The target is a Tetracyclin repressor-like C-terminal domain-containing protein from Streptomyces.

Target sequence: MARHEADRVIHDQQELSSLTSWAAWYQWRDKVVDRYRAQGTDCPLHAALSQLGTASDAASTVAGELLDQWQQQLAAGIRRMRDGDEIAHALDADREAAALLAGIQGGVLILLTTDRIAHLEAALDLGIAHLRAPGRRDR

Starting minibinder sequence: SKKSIFEVIREDPSLSEEEAQNFQIIADVFFFFAELGNFEKLDSIMRKASDKLSPDELDKFRRVLAEFLASSPGTEEGRVVRRILDIVESR

Predicted starting complex, target first:
């Protein structure tokens, strides 16, 4: 139902707030993929977000606030992993979250356009792999 | 049977497809922040959005919100829509 779209998005955010281990990150990754594969073009909120470039000024403003909230939750997850020494302390959590969000949104756009999930999966998998492998210790 | 705000928007014959789509985006995001309980952010976003709607769009948005409230005044959805409408009308 249309009014339950916000509930589904909130559940995704609650999972982001509990990302305290890599196992939790990969479980979250799987849930994101499964949700978008199941919902596809039938999800009004995701369809709306994929059309941000053509939305009115008012619609674009509110959608931008949603994206900012998602980025903030991703950054919080990255900071928790950094606090646990699983991510290098030199990484800028806000910048890394921005890159991951952009990859997810691009992957969703391609999925809605082509019915192909592989770009979203690649964005998630490579994004997580990047977070796990930062912080080269050069001399 | 009872209609959601999204059905009211979609079924309104005076809205173009583009207007209905834009109103659905605005409503979806407002419900997102309401479910988070971040009402200060919700109020700020509503004011920004209402300032960017044309007078004709504002009138249409106000009308669909009021139509929904006539059928669903006591629900959680109704409380969110009431909050939106109060901001739109207080400009």
């Amino acid at each position: 139902m249309a009014r339950h779209e916000a509930d589904r998005v909130i559940h995704d955010q609650q999972e982001l707030s509990s990302l305290t281990s890599w196992a939790a990150w990969y479980q979250w990754r799987d849930k994101v993929v499964d949700r978008y594969r199941a919902q596809g073009t039938d999800c009004p909120l995701h369809a709306a977000l994929s059309q941000l470039g053509t939305a009115s000024d008012a619609a674009s403003t509110v959608a931008g606030e949603l994206l900012d909230q998602w980025q903030q939750q991703l950054a919080a997850g990255i900071r928790r992993m950094r606090d646990g020494d699983e991510i290098a302390h030199a990484l800028d959590a806000d910048r890394e979250a921005a890159a991951l969000l952009a990859g997810i949104q691009g992957g969703v756009l391609i999925l809605l356009t082509t019915d192909r999930i592989a770009h979203l999966e690649a964005a998630l998998d490579l994004g997580i792999a990047h977070l796990r492998a930062p912080g080269r210790r050069d001399r | 049977s009872k209609k959601s705000i999204f059905e009211v928007i979609r079924e309104d014959p005076s809205l173009s497809e583009e207007e209905a789509q834009n109103f659905q985006i605005i409503a979806d995001v407002f419900f997102f922040f309401a479910e988070l309980g971040n009402f200060e952010k919700l109020d700020s976003i509503m004011r920004k959005a209402s300032d960017k709607l044309s007078p004709d769009e504002l009138d249409k948005f106000r009308r669909v919100l009021a139509e929904f409230l006539a059928s669903s005044p006591g629900t959680e959805e109704g409380r969110v829509v009431r909050r939106i409408l109060d901001i739109v009308e207080s400009r």

All structures and effects described here are computed predictions, and none has been confirmed by experiment.

## Trial 1: F31Y and F33L

Both substitutions lie in binder helix 2, where F31 grazes target A6 and F33 rests against target E65, L66 and Q69. The sequence containing them is predicted to bind more loosely, so the starting design remains the parent. The variant cannot be placed reliably on the target. Losing the F33 ring may be costly, but the two effects cannot be separated.

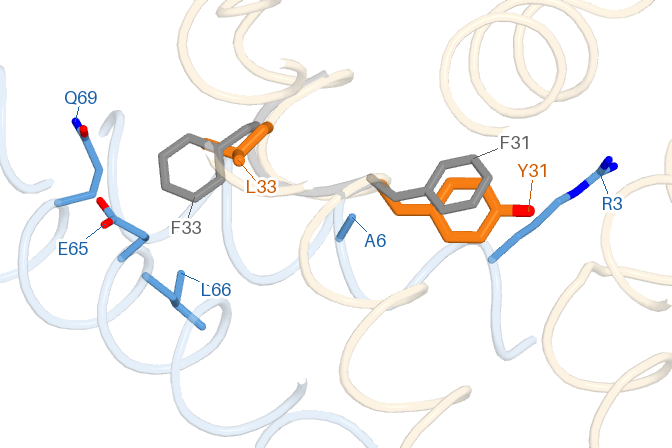
F31Y and F33L laid onto the parent's pose, with old side chains gray, new ones orange, and target R3, A6, E65, L66 and Q69 blue. Each close-up shows one of several predicted models, with close polar atoms joined by dashes; the text counts only contacts that most of the models share.

## Trial 2: F32Y

Binder F32, in helix 2, touches target V9, Q13, L66 and Q69. Predicted binding improves after F32Y, and this variant becomes the parent. Tyrosine keeps those contacts, reaches target I10 and W70, and hydrogen-bonds to Q13. This partly polar patch seems to suit an aromatic ring with a polar tip.

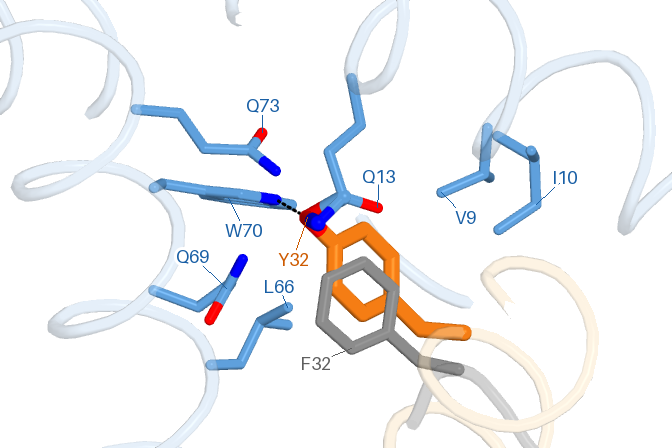
F32Y among target V9, I10, Q13, L66, Q69 and W70.

## Trial 3: E77R

In the parent, E77 of helix 5 makes no lasting contact with the target. Predicted affinity for the E77R variant stays about the same, and the parent is kept. Arginine finds no partner either, which probably explains why reversing the charge matters little.

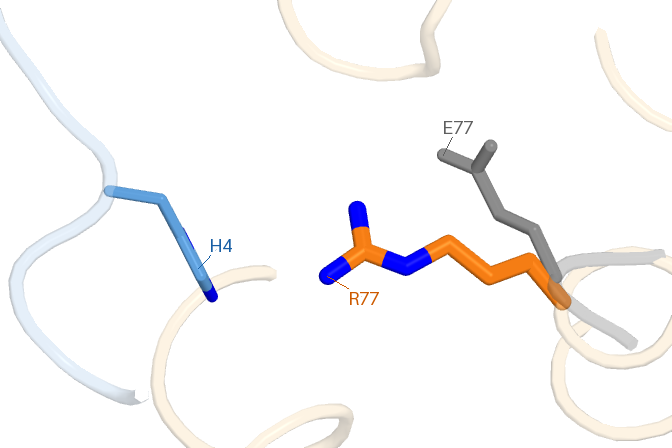
E77R near target H4, with the parent laid onto the variant's pose.

## Trial 4: K52Q

Binder K52, in helix 3, lies against target D57, A58 and T61. Mutant K52Q roughly preserves modelled binding and is not carried forward. Glutamine still touches D57 and A58 and hydrogen-bonds to T61, so the positive charge appears dispensable.

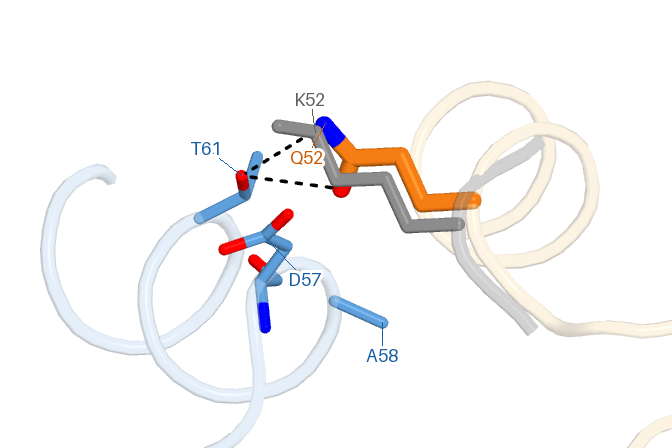
K52Q beside target D57, A58 and T61.

## Trial 5: E89K

Binder E89 sits in helix 5, away from the target. The sequence containing E89K is predicted to bind about as tightly, and the parent stands. Lysine also stays clear of the interface, while binder K48 loses its contact with target T61 at no evident cost.

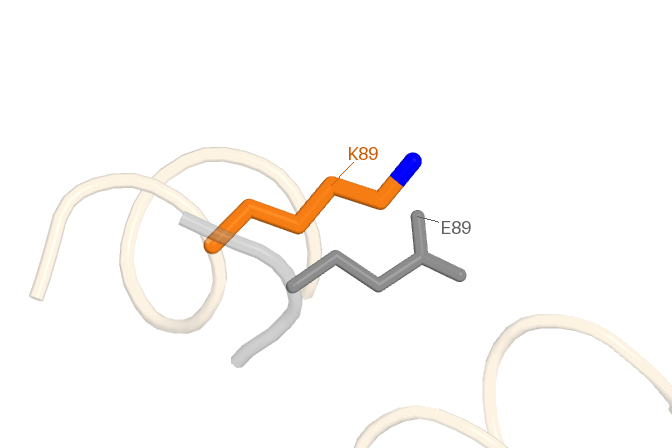
E89K, with no target residue close enough to draw.

## Trial 6: D28E and I45F

Binder D28, in helix 2, touches target L45, while binder I45, in helix 3, meets target V62 and E65. Predicted binding deteriorates sharply after D28E and I45F, and both are dropped. No reliable bound arrangement emerges. Both side chains grow, so crowding is plausible, but either could be responsible.

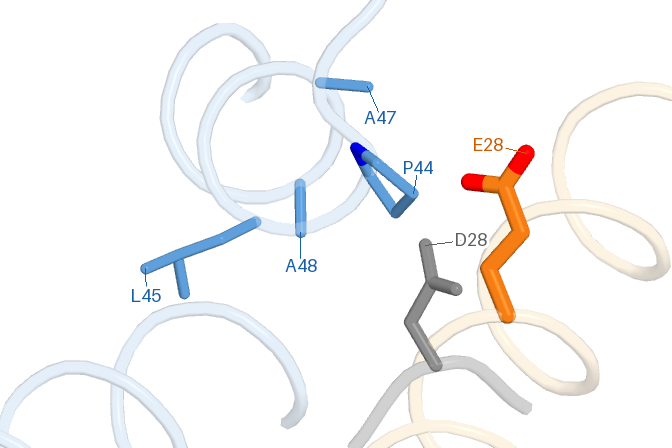
D28E with target P44, L45, A47 and A48.

## Trial 7: F31H

The parent's F31, in helix 2, has no consistent partner on the target. Predicted affinity for the F31H variant is about level, and F31 stays. Histidine is similarly unengaged. This tolerance hints that F33L caused the loss in trial 1, although that trial used another parent and another residue at position 31.

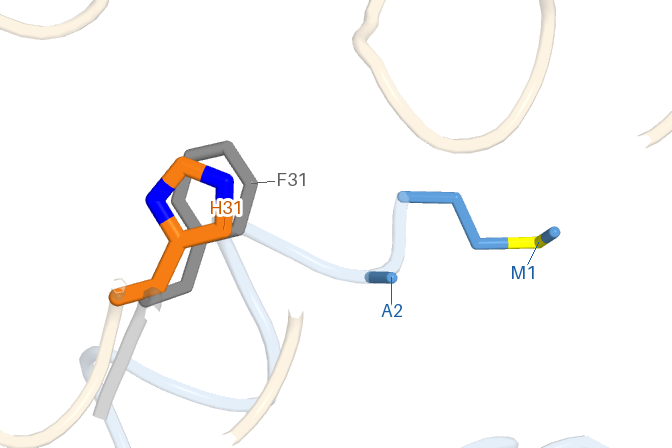
F31H near target M1 and A2.

## Trial 8: L36Q

Binder L36, in helix 2, only brushes target I10, Q14, Q69 and Q73. Mutant L36Q shows enhanced binding in the prediction and becomes the parent. Glutamine lightly contacts target R8, H11 and Q73. Elsewhere, binder E35 is no longer close to the like-charged target D7, while binder Y32 and K48 lose touch with target Q69 and T61, respectively. Reduced repulsion and a better match to polar surroundings may explain the gain.

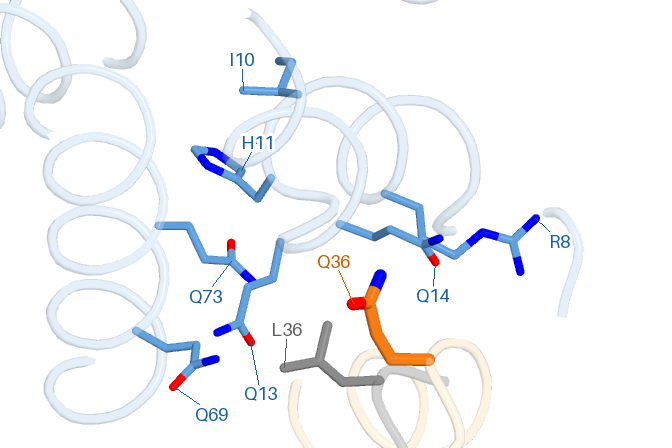
L36Q with target R8, I10, H11, Q14, Q69 and Q73.

## Trial 9: D28A and I45T

In this parent, D28 of helix 2 forms a salt bridge with target R3, and I45 of helix 3 touches target V62 and E65. The sequence containing D28A and I45T is predicted to bind more tightly, and both are carried forward.

Alanine gives up the salt bridge and settles against target P44 and L45, while threonine keeps isoleucine's partners. Binder F6 also reaches target P44, binder I25 reaches target L52, and binder N38 hydrogen-bonds to target Q69. A methyl group plausibly suits the nonpolar P44 and L45 better than a carboxylate does, but neither substitution is tested alone.

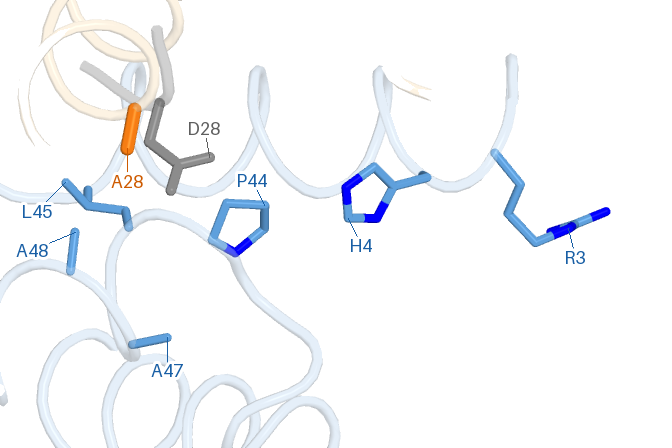
D28A with target R3, P44, L45 and A48.

## Trial 10: T45L

Binder T45, in helix 3, contacts target V62 and E65. Predicted binding remains comparable after T45L, so threonine stays. Leucine touches the same residues. Binder Q21 gains hydrogen bonds to target T54 and the Q51 backbone, and binder K52 pairs with target D57, but binder N38 and K41 lose contacts with target Q69 and E65, respectively. These shifts may offset one another.

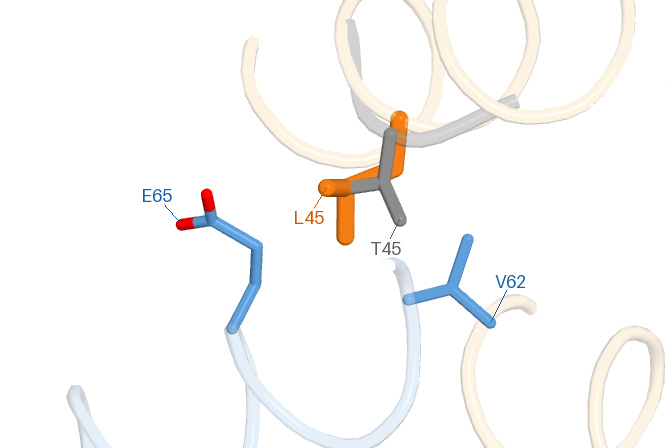
T45L against target V62 and E65.

## Trial 11: I25V and L53R

Binder I25, in helix 2, nestles among target A48, L52 and A59, and binder L53, in a loop, touches target A58. Predicted affinity for the variant with I25V and L53R goes down steeply, and the parent is kept. Valine no longer reaches L52. Arginine still touches A58, but binder I26 loses its own contact there. Either a shorter hydrophobic side chain or a new charge beside this nonpolar surface could account for the loss.

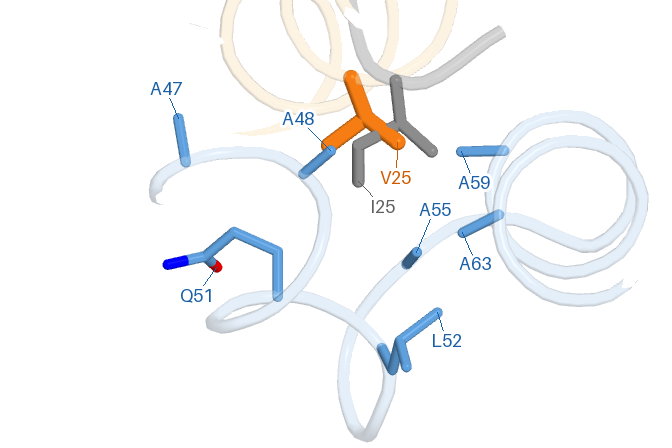
I25V among target A48, Q51, L52 and A59.

## Trial 12: E76D

Binder E76, in helix 5, forms no persistent contact with the target. Mutant E76D has roughly preserved predicted binding and is not adopted. Aspartate makes a salt bridge with target R3, which may add little because pairing surface charges costs them some of their hydration.

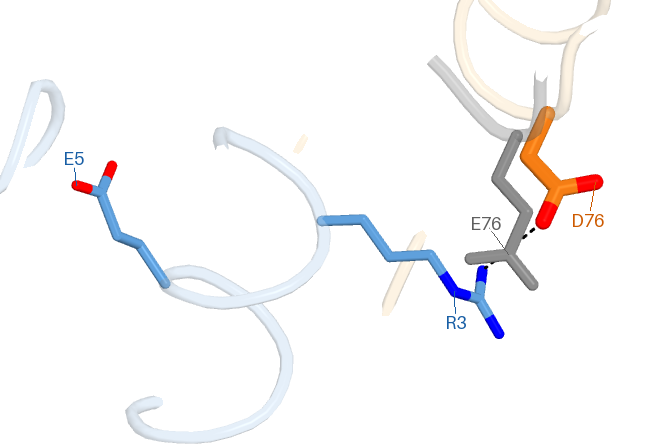
E76D near target R3 and E5.

## Trial 13: E76N

E76N removes the charge from the same unengaged binder residue. The sequence containing it is expected to bind with similar tightness, leaving the parent unchanged. Asparagine has no stable partner either, so charge here seems to matter little.

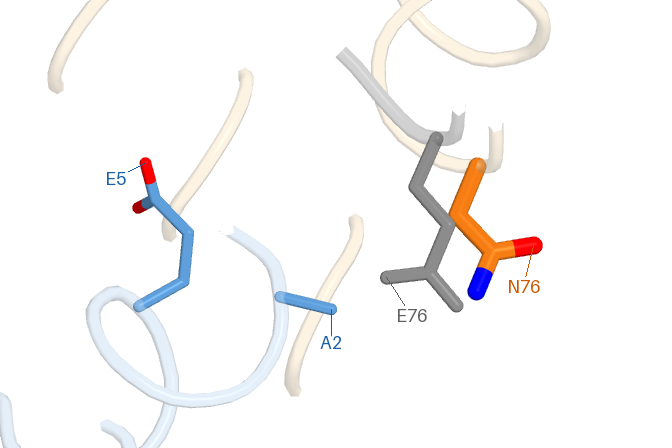
E76N near target A2 and E5.

## Trial 14: E35G

Binder E35, in helix 2, skims target E5, R8 and V9. Predicted binding improves greatly after E35G, making this variant the parent. Glycine itself only grazes target I10 and Q13. Elsewhere, binder S4 gains a hydrogen bond to target E5, and binder F6 meets target E5 and A6, although binder N38 loses its bond to target Q69. Removing a long acidic side chain probably relieves crowding or repulsion, letting the target's N-terminal helix settle against the binder.

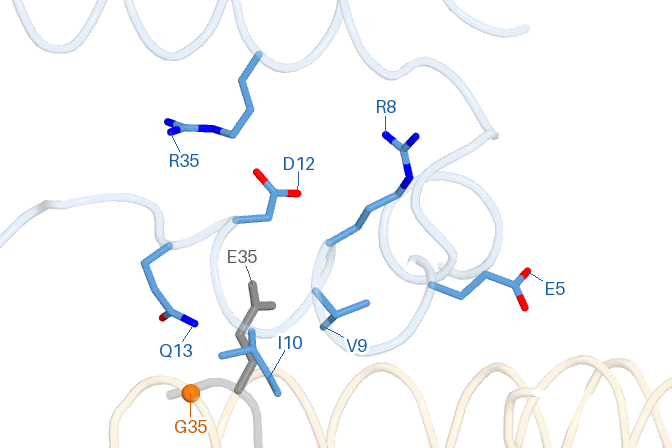
E35G with target E5, R8, V9, I10 and Q13.

## Trial 15: A28H

Binder A28, in helix 2, sits against target P44 and L45. Predicted affinity for the A28H variant falls sharply, so alanine stays. Histidine touches the same residues, but binder F6 leaves target P44, and hydrogen bonds disappear between binder S4 and target E5 and between the binder Y32 backbone and target Q13. Binder N38 regains its bond to target Q69. The larger side chain likely wedges neighboring surfaces apart, consistent with trials 6 and 9.

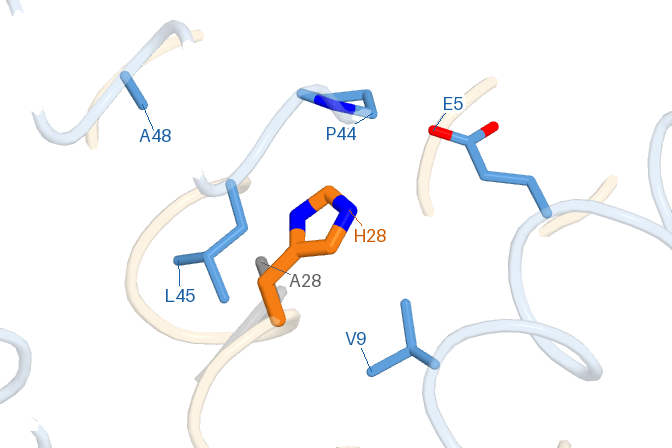
A28H with target E5, V9, P44, L45 and A48.

## Trial 16: F6Y and K41H

Binder F6, in helix 1, touches target E5, A6 and P44, and binder K41, in helix 3, forms a salt bridge with target E65. The mutant with F6Y and K41H shows greatly diminished predicted binding and is discarded. Tyrosine retains only P44, and histidine trades the salt bridge for a hydrogen bond to target Q69. Binder S4 and R10 let go of target E5, and binder A28 loses target P44. Either substitution could be behind this disruption.

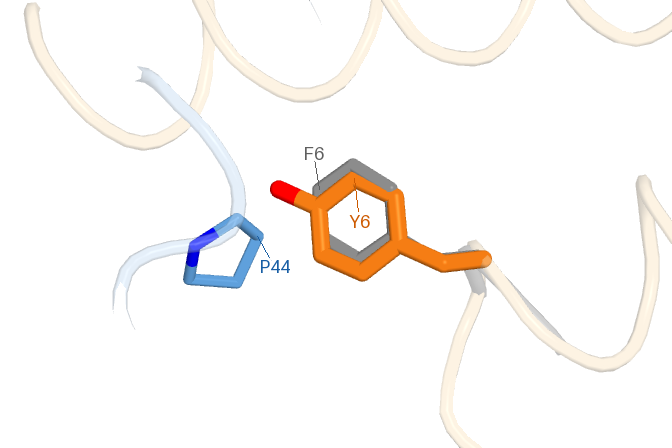
F6Y beside target P44, with the parent laid onto the variant's pose.

## Trial 17: N22D

Binder N22, in helix 2, touches target S56 and A59 and hydrogen-bonds to the S56 backbone. The sequence containing N22D is predicted to bind about as tightly, and N22 is retained. Aspartate keeps these contacts and adds a hydrogen bond to the S56 side chain. Its similar shape probably lets it fill the same role.

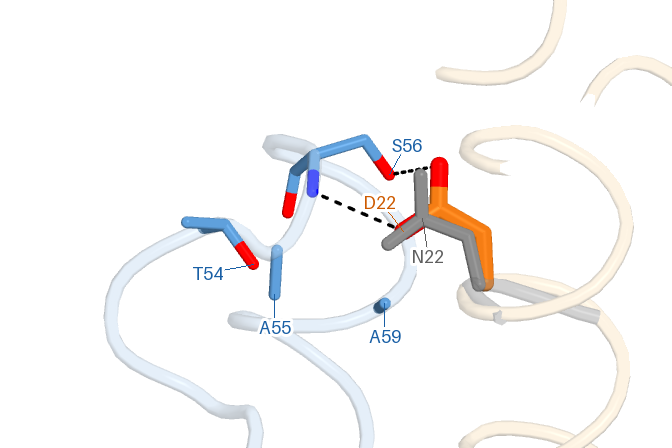
N22D beside target T54, A55, S56 and A59.

## Trial 18: K52I

Binder K52, in helix 3, still lies along target D57, A58 and T61. Computed binding remains comparable after K52I, and the parent is kept. Isoleucine touches the same residues. Together with K52Q, this suggests that the position accepts charged, polar and nonpolar side chains.

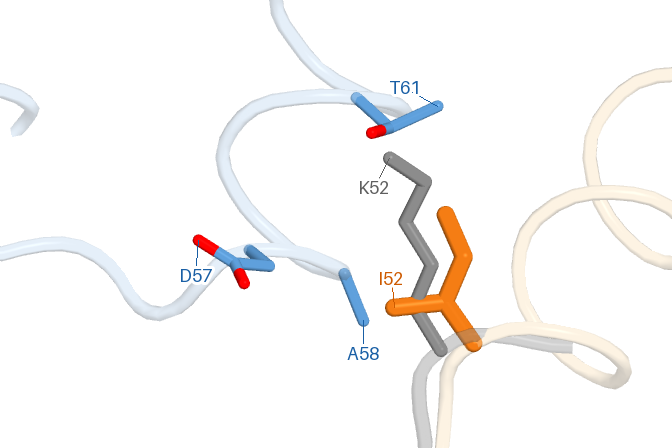
K52I beside target D57, A58 and T61.

## The final design

The best design comes from trial 14. It carries D28A, F32Y, E35G, L36Q and I45T and is predicted to bind far more tightly than the start, with a confidently modelled interface.

Final sequence: SKKSIFEVIREDPSLSEEEAQNFQIIAAVFFYFAGQGNFEKLDSTMRKASDKLSPDELDKFRRVLAEFLASSPGTEEGRVVRRILDIVESR

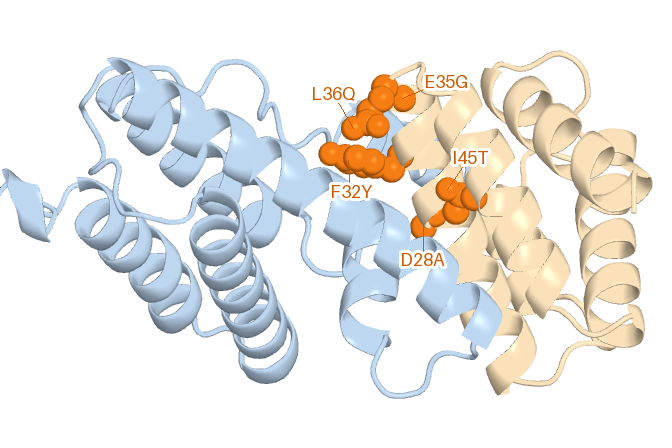
The final complex, with the target pale blue, the binder pale orange and the side chains that differ from the start as orange spheres.

## What this target wants from a binder

The predictions favor an interface centered on binder helix 2. Its hydrophobic I25, I26, V29 and F33 cover a target surface that includes A48, L52, A58, A59, V62 and L66, while binder Q21 and N22 supply hydrogen bonds at one end. Binder position 32 favors tyrosine, which in the final model hydrogen-bonds to target W70 and the Q14 backbone. Position 28 favors a small residue such as alanine, position 35 glycine over glutamate, and position 36 glutamine over leucine.

On the flanks, binder S4, F6 and R10 hold the target around E5, and binder K41 and K48 pair with target E65. Binder positions 45, 52, 76, 77 and 89 tolerate the single substitutions tried.

The clearest things to avoid are bulk at binder position 28 and glutamate at 35. The predictions also favor keeping binder F6, I25, F33, K41 and L53, though that evidence comes only from paired substitutions.